# Reading an antibody interface with the Sakacin G immunity protein

Our target was the Sakacin G immunity protein from Lactobacillales: MANKDNIKTESKNNIEALLHLLEKRPVKSSELLDIIDVLSQVYSKIDIAKNPEALINRLVQYIRSVGIKGRLHFPKNEERLIIDLGSIGQKAGLNGLYMADFSDKSQFYTMSEHIPKH

Our starting binder was an antibody Fv: VH: EVQLVQSGAEVKKPGESLKISCKGSGYTSLLYFIGWVRQMPGKGLEWMGDIFMLGSSTTYSEKFKVQVTISADKSISTAYLQWSSLKASDTAMYYCARIGRNDEDPVVYVMQYWGQGTLVTVSS VL: DIVMTQTPLSLSVTPGQPASISCRSSQSPVSEDEIESLHWYLQKPGQSPQLLIYKVSNRASGVPDRFSGSGSGTDFTLKISRVEAEDVGVYYCSQLVNPLWTFGQGTKVEIK

A model of the two together, with the target as the first chain:
Amino acid sequence: MANKDNIKTESKNNIEALLHLLEKRPVKSSELLDIIDVLSQVYSKIDIAKNPEALINRLVQYIRSVGIKGRLHFPKNEERLIIDLGSIGQKAGLNGLYMADFSDKSQFYTMSEHIPKH
Amino acid sequence: EVQLVQSGAEVKKPGESLKISCKGSGYTSLLYFIGWVRQMPGKGLEWMGDIFMLGSSTTYSEKFKVQVTISADKSISTAYLQWSSLKASDTAMYYCARIGRNDEDPVVYVMQYWGQGTLVTVSS
Amino acid sequence: DIVMTQTPLSLSVTPGQPASISCRSSQSPVSEDEIESLHWYLQKPGQSPQLLIYKVSNRASGVPDRFSGSGSGTDFTLKISRVEAEDVGVYYCSQLVNPLWTFGQGTKVEIK
Repeated sequence: MANKDNIKTESKNNIEALLHLLEKRPVKSSELLDIIDVLSQVYSKIDIAKNPEALINRLVQYIRSVGIKGRLHFPKNEERLIIDLGSIGQKAGLNGLYMADFSDKSQFYTMSEHIPKH
Repeated sequence: EVQLVQSGAEVKKPGESLKISCKGSGYTSLLYFIGWVRQMPGKGLEWMGDIFMLGSSTTYSEKFKVQVTISADKSISTAYLQWSSLKASDTAMYYCARIGRNDEDPVVYVMQYWGQGTLVTVSS
Repeated sequence: DIVMTQTPLSLSVTPGQPASISCRSSQSPVSEDEIESLHWYLQKPGQSPQLLIYKVSNRASGVPDRFSGSGSGTDFTLKISRVEAEDVGVYYCSQLVNPLWTFGQGTKVEIK
């Protein structure tokens, strides 16, 4: 429980910092907007996540998969934040890695939630 | 409807403190910044700085970073601009603006919504 | 520091005639994606600024098609094909060179 609270706090700090940098870009591609939406969704959900490490692992895999698809470049300060999130996500082991399509945005939303389109 | 409503006009003396506010409504997300823009009498617009409403991180113009403090209370969607010690040269109109995704083209980051302005007059 | 230079600073136009405002950036406002981040705002007398043109050439919602923007590199232009009385005010170009915003000095447009 204490380790889970530290993971949630560290994850939220990294996600918030990354969201600040990405949102402030003067122009954003549809892939970058999708990443921002998913970051925001994970930020709102992580406090109630049963396995926050697995959620963060899926987040990082999404960022990397969609980033490659969109040919996105992350400067050193953004890359550091993604790497730090990756270190948290690695603690999940196999629980976070069984997705058939890591770039599927719907994995972060419930059936009743609206998924923003870009 | 997105609206930014600023606090009312202020008449102050040099050396006094002041905190003015910008309250937003009509948003569904905290993924935006509130920026502060100064307009001195008869002059143009100057960006002073902004604050990310999801968090508390700020960016300041070098000109203003030691002169003002920008803060927010996100529970009430309100940003603040604050002076610890006003000078006569602080006499100006102060606008807030929501900086975020353009409604027509979300790929574009821009100052789309503006408050009505707060006139601050500092005189002996 | 980026400096935005507008010319002219004041413009007096006969109603129905065209107007043209230039904005020059001391550095290109484009991102690494070669997307222009230059915007135009109008401040009508006694009003707050309002977004007029975004990303060089795109009209904001409700902006008449007599307004057009163009340019590239460091040189940008706002044109009004036929000036009307409601177009009076001060026009500002603006750019974001992350993380800093900059405004031009403004161009006052008046009717003769």

Let's begin with the site. It included a helical stretch of the target from Glu16 to Lys24, a loop from Arg25 to Lys28, and further helical residues between Leu33 and Tyr43, so it mixed charged groups with nonpolar surface.

I'll label antibody residues HC or LC, for heavy or light chain, numbered sequentially along each; residues without a label belong to the target. All the structures and binding effects here were computed, and none was measured. Each variant was built on the best design so far, the baseline, and compared with it.

## 1. HC Phe33 to Thr

HC Phe33, in CDR-H1, lay against His20, Glu23 and Lys24. Replacing it with threonine was predicted to impair binding severely. The variant could not be placed on the target with confidence, so we had no new contacts to inspect. Presumably the small side chain could not cover the stretch of helix that the ring had spanned.

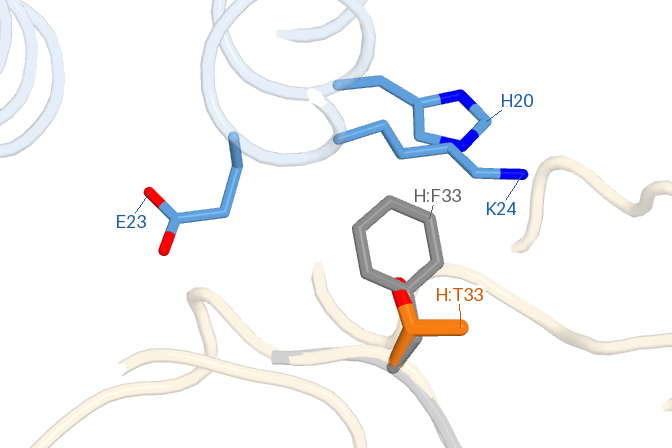
HC Phe33 to Thr, with the old side chain in gray, the new one in orange, and target His20, Glu23 and Lys24 in blue. Dashes in these pictures mark polar contacts in a single prediction; the description keeps to bonds found in a majority of the models.

## 2. HC Phe52 to His

In CDR-H2, HC Phe52 rested on Leu19 and His20, and this mutation exchanged its ring for histidine's. The variant was far inferior by the score, and its binding geometry was again uncertain. Histidine is smaller and more polar, which probably made it a poor partner for Leu19.

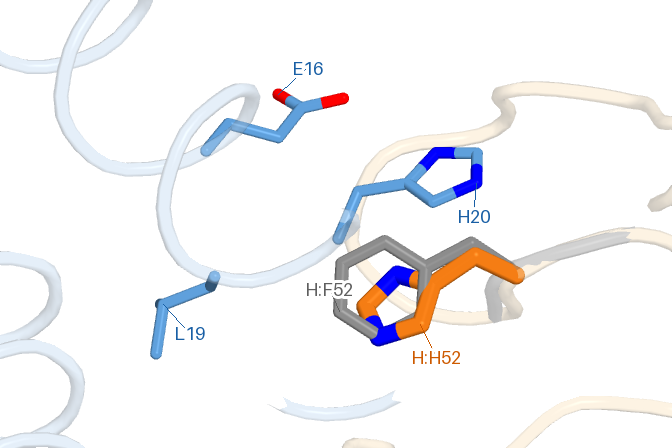
HC Phe52 to His, overlaid on the baseline pose near target Glu16, Leu19 and His20.

## 3. HC Gly55 to Phe

HC Gly55, in the same loop, only grazed Glu16. What about giving it a phenylalanine ring? That was predicted to impair binding greatly, and no reliable model of the complex emerged. There may have been too little room, or the loop may have needed a backbone shape that glycine adopts easily.

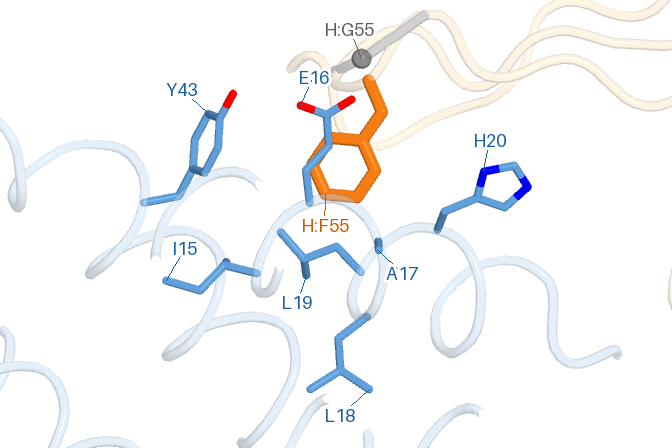
HC Gly55 to Phe, overlaid on the baseline pose near target Ile15 through His20 and Tyr43.

## 4. HC Tyr109 to Leu

HC Tyr109, in CDR-H3, touched Glu23, Lys24 and Pro26, and its backbone hydrogen-bonded to that of Pro26. With leucine here, the design was far superior by the score and became the baseline.

Leucine kept the backbone bond and the packing against Lys24 and Pro26, but let go of Glu23. Around Lys24, LC Leu96 and LC Asn98 came into contact, while a hydrogen bond from HC Thr59 and packing from LC Pro99 disappeared. My reading is that a smaller side chain let the two antibody chains settle more comfortably around the end of the helix.

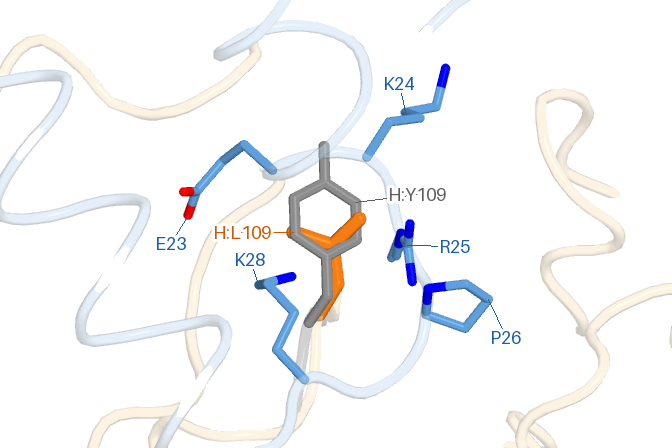
HC Tyr109 to Leu, with target Glu23 through Pro26 and Lys28.

## 5. LC Asn98 to Gln

LC Asn98, in CDR-L3, now leaned on Lys24. Lengthening it to glutamine was predicted to impair binding. Glutamine touched Lys24 and Arg25 and hydrogen-bonded to the Leu21 backbone, and HC Thr59 recovered its bond to Lys24. However, HC Arg101 lost its packing against Leu33, as did HC Val107 against Lys28. The local gains may have come at the expense of CDR-H3's fit.

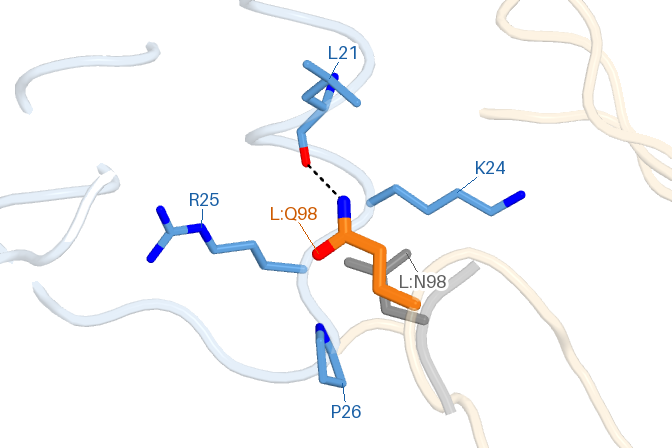
LC Asn98 to Gln, with target Leu21, Lys24, Arg25 and Pro26.

## 6. HC Ser57 to Ile

HC Ser57, in CDR-H2, made a hydrogen bond to His20. The mutation to isoleucine was predicted to improve binding, and it joined HC Leu109 in the baseline. In place of the hydrogen bond, isoleucine lay against both Glu16 and His20. Water competes for surface hydrogen bonds, so covering more of the helix was plausibly the better bargain.

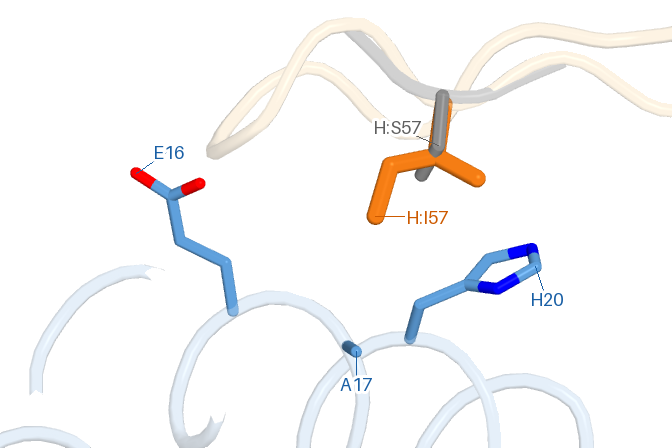
HC Ser57 to Ile, with target Glu16, Ala17 and His20.

## 7. HC Ile57 to Met

That isoleucine, sitting on Glu16 and His20, was then exchanged for methionine. The two designs were about level by the score, and isoleucine stayed. Methionine held both contacts and also reached Ala17. Perhaps the cost of ordering a flexible chain offset the extra reach.

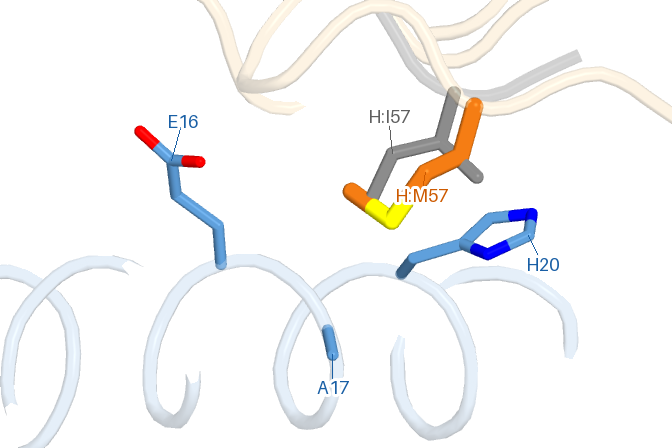
HC Ile57 to Met, with target Glu16, Ala17 and His20.

## 8. HC Arg101 to Gln

In the baseline, HC Arg101 of CDR-H3 formed a salt bridge with Glu23 and lay against Leu33. The glutamine variant was far inferior by the score. It hydrogen-bonded to Glu23, but the charge pairing and the Leu33 contact were gone. Arginine's charge and length probably both mattered, although this mutation could not separate them.

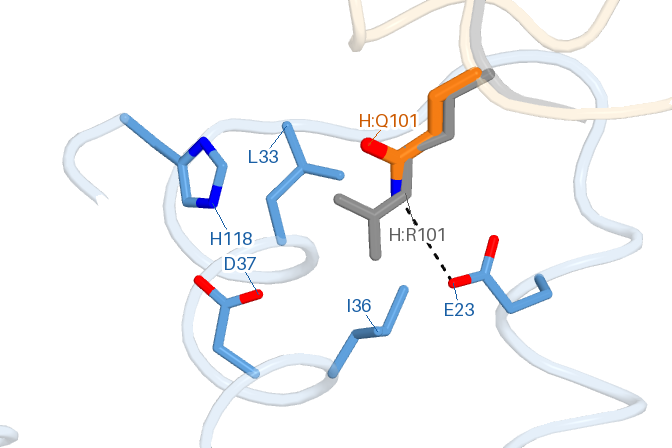
HC Arg101 to Gln, with target Glu23, Leu33, Ile36, Asp37 and His118.

## 9. HC Phe52 to Met

Let's return to HC Phe52, which by now touched Leu19, His20 and Glu23. Methionine here was predicted to impair binding. It met the same three residues, though nearby HC Leu54 lost contact with Glu16. Taken with the histidine variant, this suggested a preference for a side chain that was both flat and nonpolar.

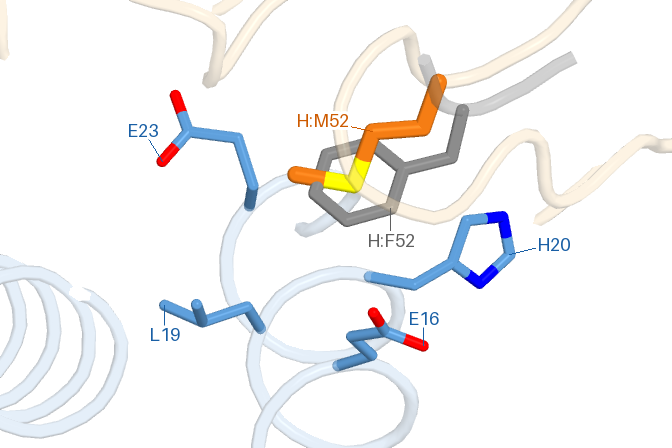
HC Phe52 to Met, with target Glu16, Leu19, His20 and Glu23.

## 10. LC Pro99 to Arg

LC Pro99, in CDR-L3, hydrogen-bonded to Lys24 through its own backbone. Swapping in arginine left predicted binding essentially unchanged, so the baseline kept proline. Arginine preserved that bond, packed against Leu21 and Lys24, and hydrogen-bonded to the Leu21 backbone, while LC Asn98 came away from Lys24. The gains may simply have balanced that loss and the loss of proline's rigidity.

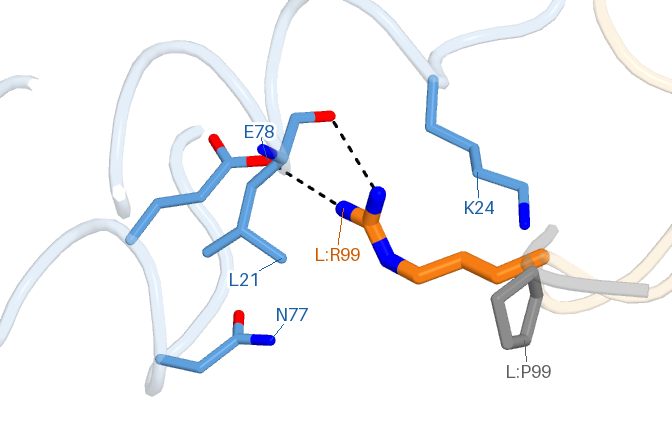
LC Pro99 to Arg, with target Leu21, Lys24, Asn77 and Glu78.

## 11. HC Leu109 to Phe

HC Leu109 sat against Lys24 and Pro26, with its backbone bond to Pro26. Changing it to phenylalanine gave a far inferior design by the score. The ring retained those contacts and added Glu23; meanwhile HC Arg101 gained a salt bridge to Asp37, and LC Pro99 packed against Lys24.

The contacts alone did not explain the result. Still, both tyrosine and phenylalanine reached Glu23 and both trailed leucine by a wide margin, which hinted that a ring crowded this spot.

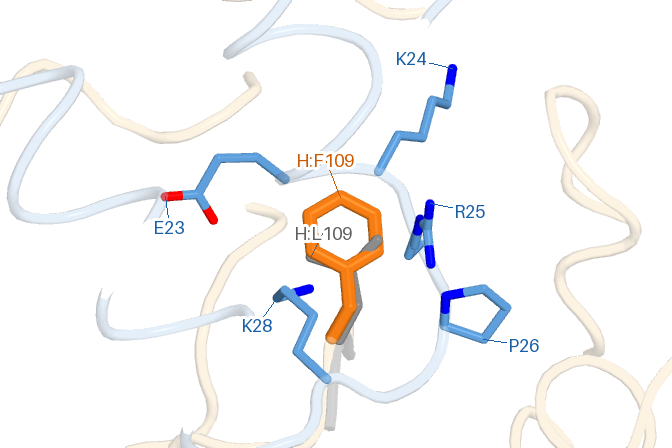
HC Leu109 to Phe, with target Glu23 through Pro26 and Lys28.

## 12. HC Leu54 to Thr

HC Leu54, in CDR-H2, spanned Glu16 and Tyr43. Shortening it to threonine was predicted to impair binding. Only the Tyr43 contact survived. Elsewhere, HC Leu31 met Ser40 and HC Arg101 paired with Asp37, evidently without making up the difference. Leucine's longer nonpolar side chain probably filled this space better.

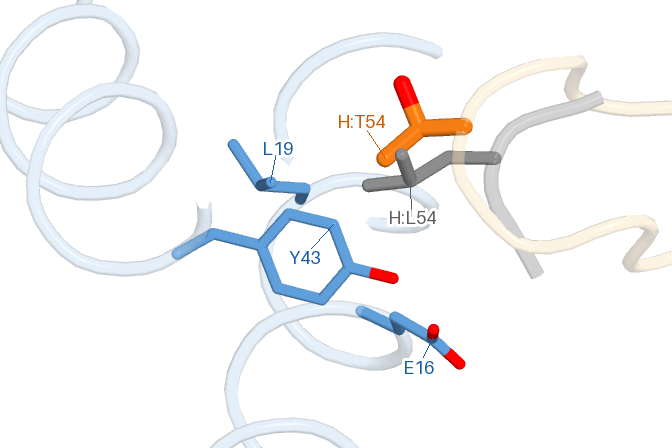
HC Leu54 to Thr, with target Glu16, Leu19 and Tyr43.

## 13. HC Gly55 to Arg

HC Gly55, still just brushing Glu16, was this time replaced by arginine. By the score, the variant was far inferior. Yet arginine made a salt bridge with Glu16 and a hydrogen bond to Asn13, and packed against both. Since phenylalanine had also fared badly, I would infer that glycine's small size or backbone freedom was worth more than these contacts.

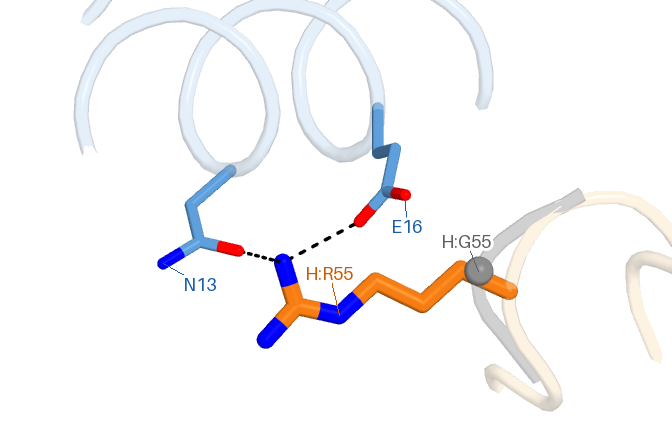
HC Gly55 to Arg, with target Asn13 and Glu16.

## 14. HC Val108 to Asp

HC Val108, in CDR-H3, made only glancing contact with Pro26. An aspartate there was predicted to impair binding. It skimmed Pro26 and Val27, but the larger changes lay elsewhere: LC Ser37 lost contact with Pro26, LC Leu96 lost contact with Lys24, and HC Arg101 came close to the similarly charged Lys28. The new charge may have disturbed CDR-H3 and its light-chain neighbours.

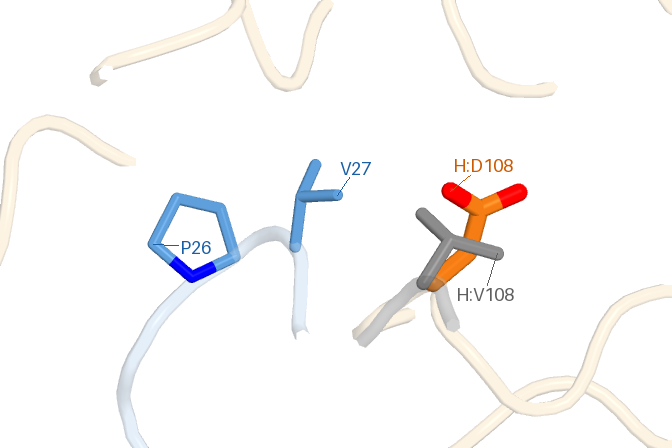
HC Val108 to Asp, with target Pro26 and Val27.

## What this target wants from a binder

The best design carried HC Tyr109 to Leu and HC Ser57 to Ile. It was far superior to the start by the score, and its interface was modelled with confidence.

Here was its sequence: VH: EVQLVQSGAEVKKPGESLKISCKGSGYTSLLYFIGWVRQMPGKGLEWMGDIFMLGSITTYSEKFKVQVTISADKSISTAYLQWSSLKASDTAMYYCARIGRNDEDPVVLVMQYWGQGTLVTVSS VL: DIVMTQTPLSLSVTPGQPASISCRSSQSPVSEDEIESLHWYLQKPGQSPQLLIYKVSNRASGVPDRFSGSGSGTDFTLKISRVEAEDVGVYYCSQLVNPLWTFGQGTKVEIK

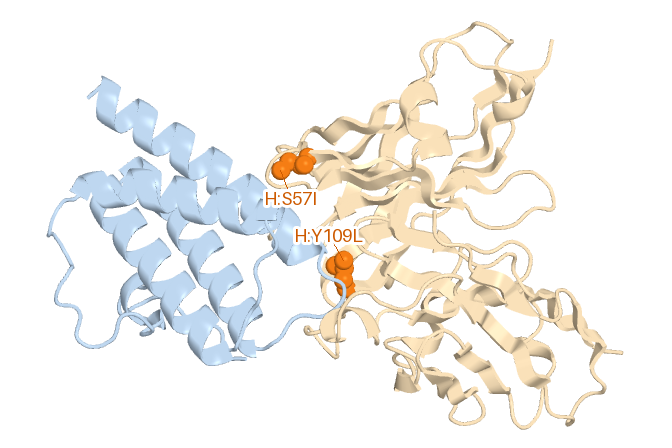
The whole final complex, with the target in pale blue, the binder in pale orange, and HC Ile57 and HC Leu109 as orange spheres.

So what should you take away? Along the helix from Glu16 to Lys24, the predictions favored nonpolar cover: phenylalanines at HC 33 and HC 52, leucine at HC 54 reaching across to Tyr43, and isoleucine or methionine at HC 57. They also favored arginine at HC 101, paired with Glu23. HC Asp50 supplied the opposite charge for Lys24, though no variant tested it.

On the target's loop, the modelled interface used backbone hydrogen bonds from HC Val107 to Lys28 and from HC Leu109 to Pro26, with the light chain closing around Lys24 and Pro26. Leucine was strongly preferred at HC 109.

The predictions argued against aromatic rings at HC 109, bulky replacements for HC Gly55, aspartate at HC 108, glutamine at HC 101 or LC 98, and smaller, more polar residues at HC 33, HC 52 or HC 54. Several variants added hydrogen bonds or salt bridges without any predicted gain, so weigh each new contact against what happens to the rest of the interface.